Engineer: The target is a C1q domain-containing protein from Didymodactylos carnosus: MSEKPNQEPTEPSVSFTTLKVKNKVWAKFISTISQIPGASSTYLQSNVVQHDDNTSGINSQQITNKGGRITFQQSGTYMIIVNVQVGALTGIGDLHLWFRLNGSDVSNSNVVRSLVNENDVSILLNQLAIELESGDYIELVYSTTNSRLGIITLLQVGEPTPISAAALIFRA

The starting design is a 79-residue minibinder: HPSDPFRAPRDLEENMETWAEGMLDFAERNDLTAEELQQLMQMFNEAVNTALDRDPDISQDEIMEILREVMKEFLRRRQ

Here is the predicted structure of the unmutated complex.
Amino acid sequence: MSEKPNQEPTEPSVSFTTLKVKNKVWAKFISTISQIPGASSTYLQSNVVQHDDNTSGINSQQITNKGGRITFQQSGTYMIIVNVQVGALTGIGDLHLWFRLNGSDVSNSNVVRSLVNENDVSILLNQLAIELESGDYIELVYSTTNSRLGIITLLQVGEPTPISAAALIFRA
Amino acid sequence: HPSDPFRAPRDLEENMETWAEGMLDFAERNDLTAEELQQLMQMFNEAVNTALDRDPDISQDEIMEILREVMKEFLRRRQ
């Protein structure tokens, strides 16, 4: 039983304690490889962001990742926070990033990053809060205006390889 | 900025966890619906991406300040 709503929230409060998060299902996924649409020089289909296997998280068996499908075994309200590192092997252009629920685009979830200078690299964030049912799956989806522009990592210069994408998922 | 605009993977993940914890705590304290939480997150996402567009090297402190301002604006709109 929760004691949280014992009063009207009269002022915003951002708590950075981890106590409440310990009781919630969550998962983390990362990608350590570049994902570039490739092939066509003029048109790109949408692509599903791939993440490495689930390597951490409390109750991670209830949120799984396969082939870019993040599947939820438990119904509830989920908060999904993602980022991607946008870059191009050559040229400039835009990357669109959005979500799909069970193969259908989620309304109002598309964000865009424009690279306007050669060799730009930039972070693009996206987030989703959504009610899901057991067995639902979410995909993070992107398309670009340049077949050599996508989700990238960078060459090592003695540091660990930077990640190209990350997703963090909580059950609210 | 230098050839590596991402910080080490560990630091980035910790930052995202802090943002998530803040938003979840806010949602619980204010009894937000899923739709309201989605609205809060969309507002935060837009504000951070706008800031990143201007300065790819913004600090975690700057992002947390953005989160606080978004929470204040969200409550103002909710009335």

What is the site like?

Analyst: The binder's first two helices cover target strands bearing hydrophobic Met79, Ile81, Ile123, Leu125, Leu168 and Phe170, with Lys28 and Arg113 providing salt bridges. All structures and outcomes here are computed, not measured, with each effect resting on a prediction of the interface.

Engineer: What do the binder replacements Glu28→Gln and Leu75→Asn do? Neither original residue has a steady target contact.

Analyst: The design comes out level with the start. Both new side chains also stay clear of the target, which probably explains it.

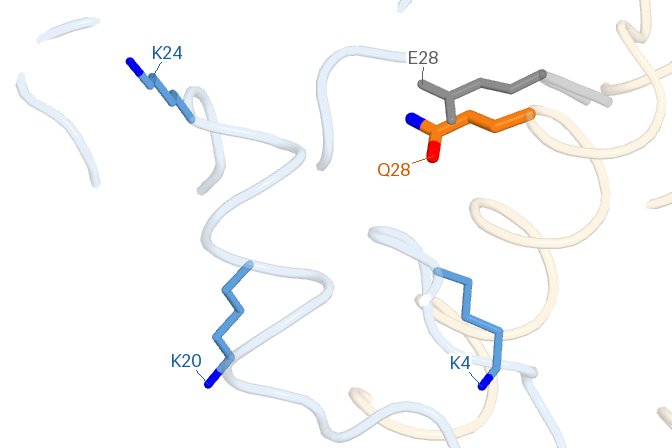
Glu28→Gln near target Lys4, Lys20 and Lys24, with the old side chain gray, the new one orange and target residues blue. Each close-up shows one of several predicted models, with close polar atoms joined by dashes; only those that persist from model to model count as bonds in the text.

Engineer: What about Met16→His, Glu17→Pro, Ala20→Met and Asp25→Thr? In helix 1, Met16 lies against target Ile81 and Leu168, among others, Glu17 pairs with Lys28, Ala20 meets Phe170, and Asp25 grazes Val14.

Analyst: It falls far behind in the prediction, with no reliable placement. Polar histidine or crowding at position 20 may disrupt hydrophobic packing, but the replacements cannot be separated.

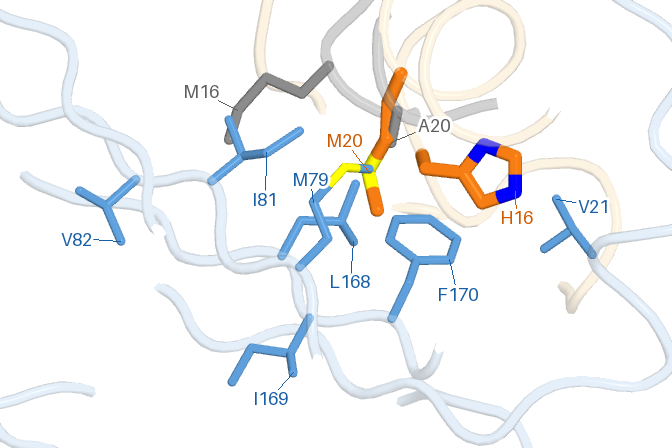
Met16→His and Ala20→Met overlaid on the earlier pose, near target Ile81, Leu168 and Phe170.

Engineer: And Glu17→Ile, Phe26→Ile, Glu28→Gln and Phe44→Met? Only Glu17 has steady contacts, with target Lys28 and Leu168.

Analyst: This design comes out behind. The binder shifts, and Ile17 trades the salt bridge for packing on target Val25 and Phe170. Losing two phenylalanines might also loosen the binder's own fold.

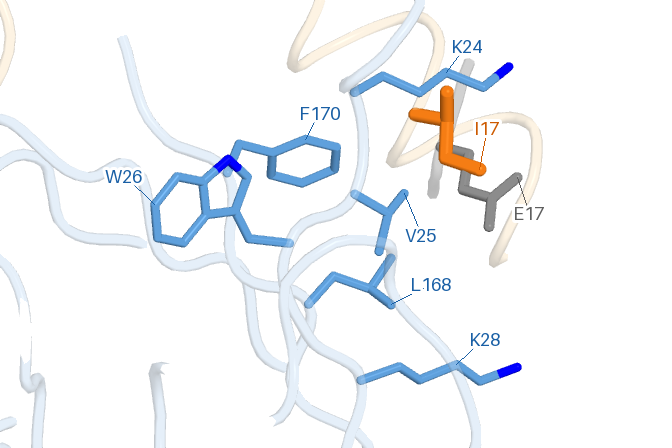
Glu17→Ile among target Val25, Lys28, Leu168 and Phe170.

Engineer: Take Arg29→Val and Gln38→Leu. Arg29 has no lasting contact, while Gln38, in helix 2, rests on target Ala129.

Analyst: The prediction puts it behind. Its position is uncertain, so contacts offer no explanation.

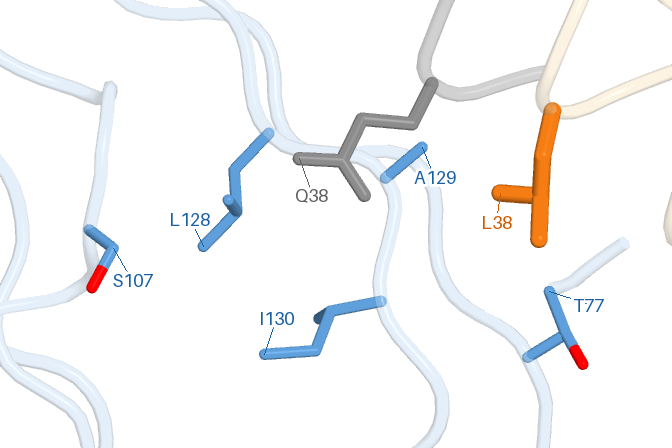
Gln38→Leu near target Leu128 and Ala129.

Engineer: How about Ala34→Gly and Phe44→Met in helix 2? Ala34 brushes target Thr77, Ala129 and Glu131, and Phe44 has no steady partner.

Analyst: It comes out behind, without a dependable pose. Flexible glycine and a lost aromatic ring could both unsettle that helix.

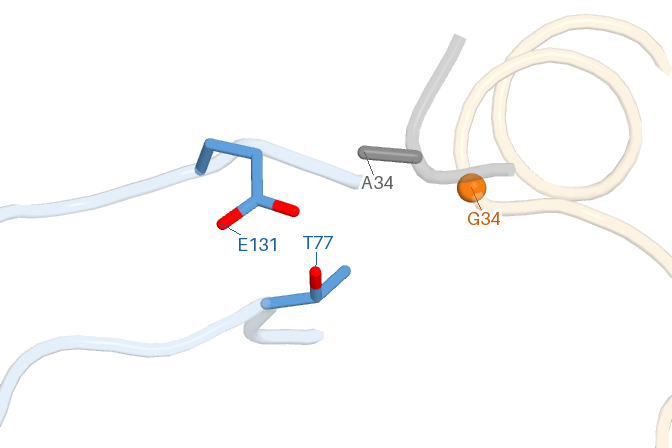
Ala34→Gly near target Thr77 and Glu131.

Engineer: What of Leu24→Tyr and Lys72→Pro? Leu24 sits against target Met79 and Phe170, and Lys72 is off the interface in helix 3.

Analyst: That design lands far behind, with no clear docking position. Tyrosine may be too bulky there, and proline may break helix 3.

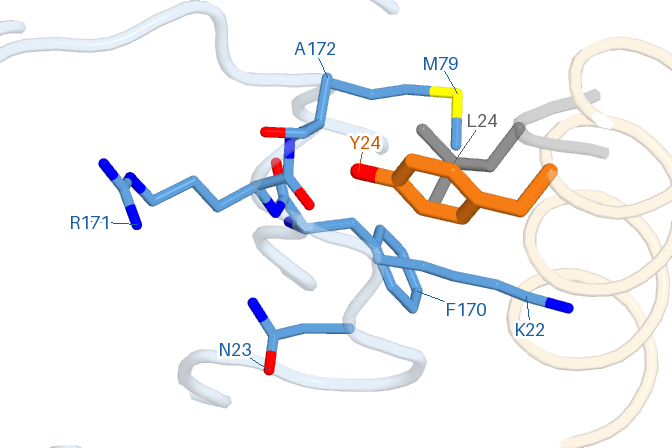
Leu24→Tyr near target Met79, Phe170 and Ala172.

Engineer: Consider Met23→Pro, Asn30→Ser, Ala34→Glu and Gln38→Leu. Met23 contacts target Met79, Asn30 nothing steadily, and the other two lie by Ala129.

Analyst: It is far behind in the prediction and cannot be placed reliably. Proline could distort helix 1, or Glu34 could repel target Glu131.

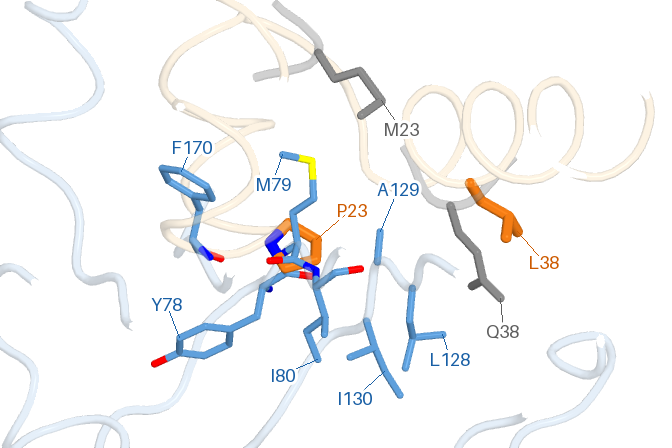
Met23→Pro and Gln38→Leu overlaid on the earlier pose, near target Met79, Leu128 and Ala129.

Engineer: And Pro9→Ala, Ala20→Gly, Gln38→Phe and Leu52→Ile? The originals touch target Ile163, Phe170, Ala129 and Ile123, respectively.

Analyst: This one comes out ahead and becomes the current lead, carrying all four forward. The binder shifts, Phe38 covers target Leu128 as well as Ala129, and Ile52 moves to Leu125. Ala9 and Gly20 make only glancing contact. The broad ring may add packing while glycine lets helix 1 settle closer, though neither is isolated.

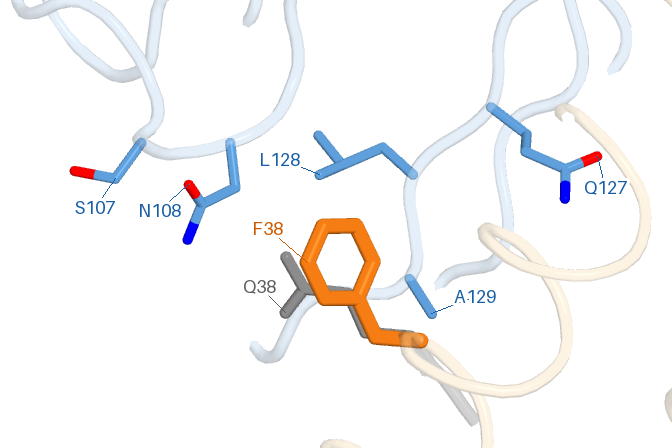
Gln38→Phe beside target Gln127, Leu128 and Ala129.

Engineer: On that lead, what do Leu24→Phe and Leu32→Phe do? Leu24 contacts target Met79, Phe170 and Ala172, and loop residue Leu32 skims Phe16.

Analyst: The design drops far behind. Phe24 additionally reaches target Lys24 and Arg171, but binder Asn49 and Ile52 lose their packing on Leu125. As with tyrosine, a ring here may be too large, compromising the fit elsewhere.

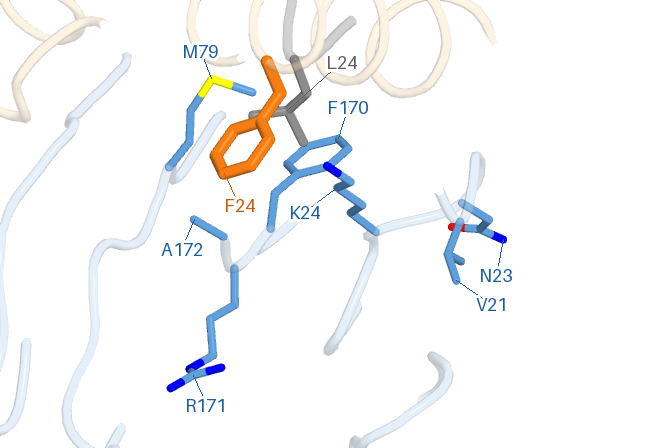
Leu24→Phe among target Lys24, Met79, Phe170 and Arg171.

Engineer: What about Glu28→Val and Asn49→Ile? Glu28 now pairs with target Lys20, while Asn49 hydrogen-bonds to Arg113 and the Leu125 backbone.

Analyst: It comes out behind the current lead. The pose moves and those polar links vanish, though Ile49 still touches target Leu125. Isoleucine's side chain cannot hydrogen-bond to a strand's backbone, which may account for part of the loss.

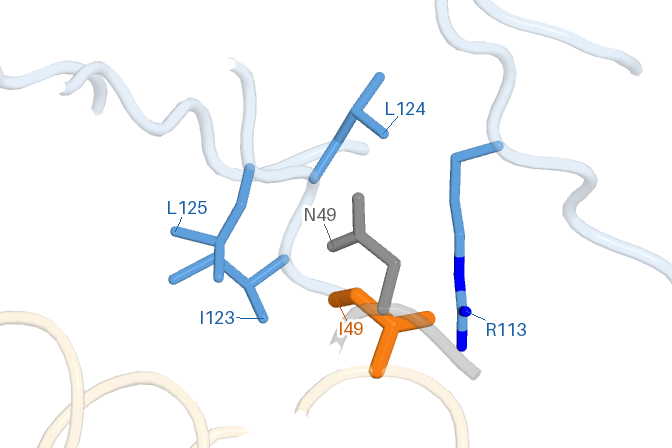
Asn49→Ile near target Arg113 and Leu125.

Engineer: And Gly20→Leu with Asp53→Asn? Gly20 lightly touches target Met79, Ile81 and Phe170, and Asp53 forms a salt bridge with Arg113.

Analyst: The prediction leaves it far behind, with no trustworthy pose. Leucine may crowd a tight spot, and asparagine lacks the charge that complements arginine.

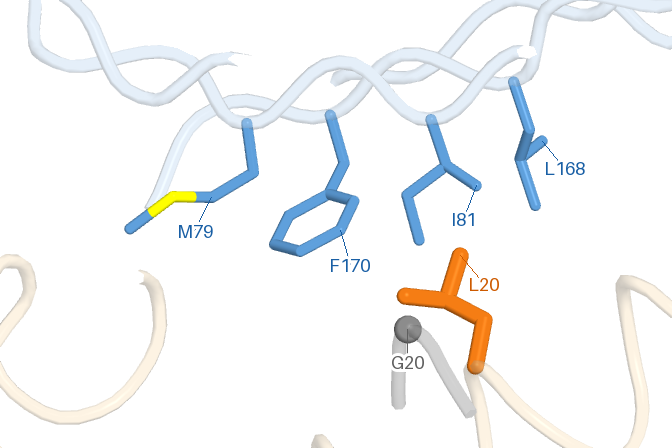
Gly20→Leu near target Met79, Ile81 and Phe170.

Engineer: Take Glu17→Ile and Met41→Asp. Glu17 meets target Val25 and Lys28, while Met41 nestles against Met79, Gln127, Leu128 and Ala129.

Analyst: It comes out far behind, its placement unresolved. Burying aspartate's charge against a largely hydrophobic patch is the likelier cause, though Ile17 may contribute.

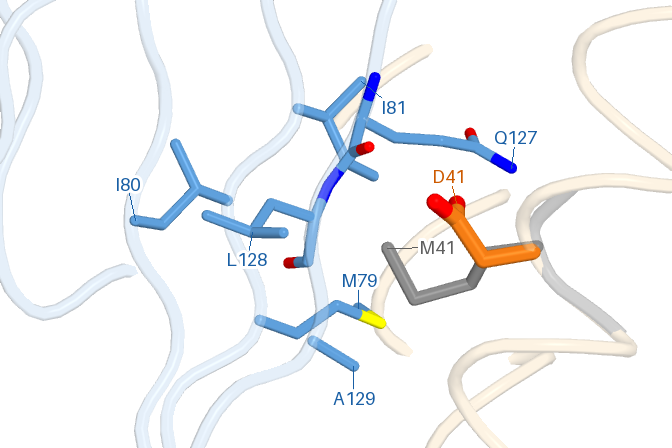
Met41→Asp overlaid on the earlier pose, near target Met79, Gln127 and Ala129.

Engineer: How about Ala8→Leu and Glu17→Pro? Ala8 has no steady partner, and Glu17 still pairs with target Lys28.

Analyst: This design moves ahead in the prediction, and both replacements join the current lead. In a shifted pose, Leu8 reaches target Ile123 and Pro17 rests on Leu168. New hydrophobic packing plausibly outweighs the lost salt bridge. Proline is evidently tolerated here, so it need not explain the earlier setback that included it.

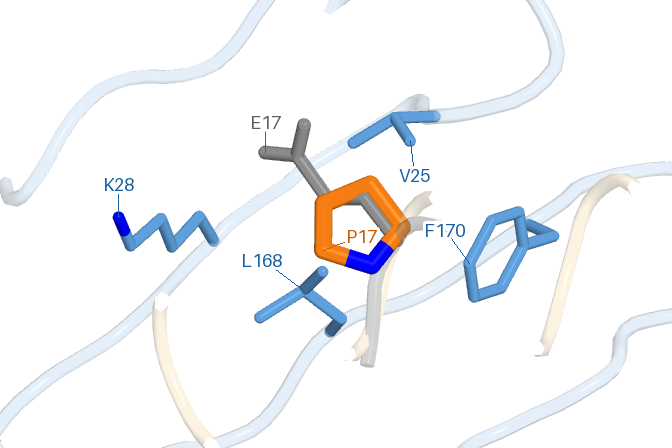
Glu17→Pro near target Lys28, Leu168 and Phe170.

Engineer: What of Met23→Gln and Glu46→Arg? Met23 leans on target Met79, and Glu46 has no regular contact.

Analyst: It comes out ahead, so the current lead takes both. The binder shifts again, and Gln23 hydrogen-bonds to target Gln127, as does Met41 through a backbone link. Arg46 finds no partner. The paired amides likely help, although an indirect effect of arginine remains possible.

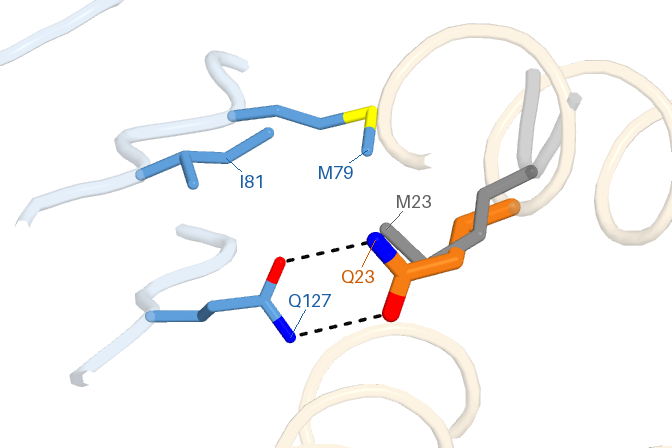
Met23→Gln beside target Met79, Ile81 and Gln127.

Engineer: And Pro2→Arg with Met16→Leu? Pro2 is in a loop off the interface, while Met16 contacts target Ile81, Ala166 and Leu168.

Analyst: The prediction places it behind the current lead. Leu16 keeps target Ala166 and Leu168 but loses Ile81, and Arg2 makes no steady contact. Branched leucine probably lacks methionine's flexible reach.

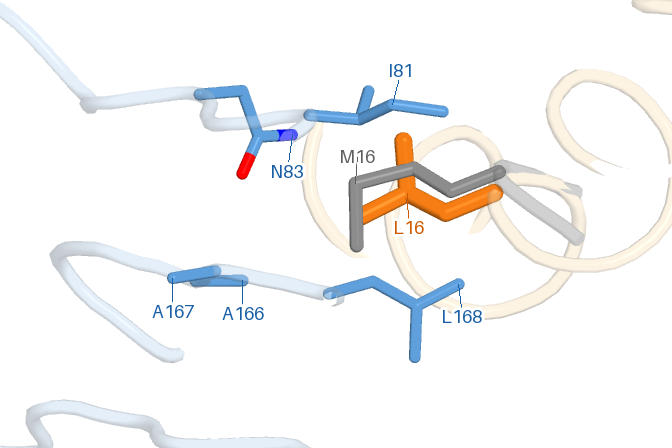
Met16→Leu near target Ile81, Ala166 and Leu168.

Engineer: What about Gly22→Arg and Gln42→Met? Gly22 has no lasting contact, and Gln42 hydrogen-bonds to the target's Asn108 backbone.

Analyst: It comes out about even, so neither is kept. Met42 loses that bond and merely grazes target Asn108, Val111, Asn126 and Gln127, while Arg22 stays unpaired. The bond may be dispensable, or offset by binder Asn45's new packing on Gln127.

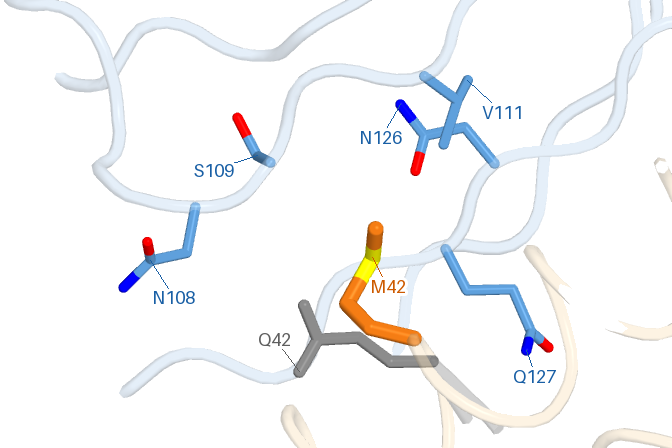
Gln42→Met among target Asn108, Val111, Asn126 and Gln127.

Engineer: Which design is best overall?

Analyst: The current lead, with Ala8→Leu, Pro9→Ala, Glu17→Pro, Ala20→Gly, Met23→Gln, Gln38→Phe, Glu46→Arg and Leu52→Ile. It is far ahead of the start, with a confidently predicted interface: HPSDPFRLARDLEENMPTWGEGQLDFAERNDLTAEELFQLMQMFNRAVNTAIDRDPDISQDEIMEILREVMKEFLRRRQ

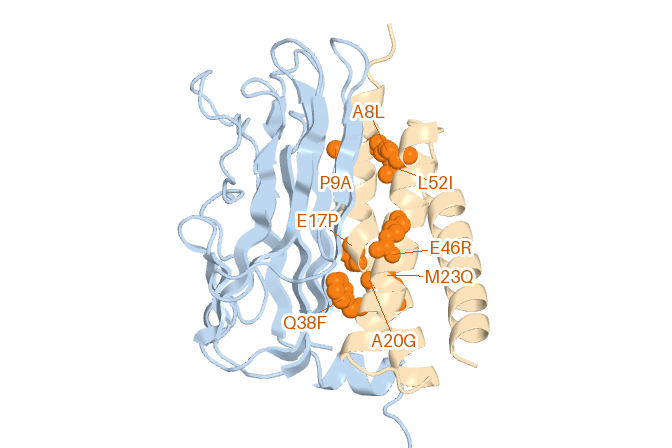
The final complex, with the target pale blue, the binder pale orange and side chains that differ from the start as orange spheres.

Engineer: So what does this target want from a binder?

Analyst: The predictions favor fitted hydrophobic side chains: binder Leu8 and Leu12 on target Ile123, Met16 reaching Ile81, Pro17 on Leu168, Trp19 on Leu125, Leu24 and Met41 on Met79, and Phe38 on Leu128. They also favor binder amides, with Gln23 meeting target Gln127 and Asn45 and Asn49 bonding to the backbone around Leu125. Acidic binder Glu13, Glu21 and Asp53 complement target Lys28, Lys20 and Arg113.

Because replacements come in groups, individual preferences are inferred. The predictions argue against bulk at binder position 20, aromatic rings at 24, histidine or leucine at 16, charge at 41, proline at 23 or 72, and removing the polar partners at 49 and 53.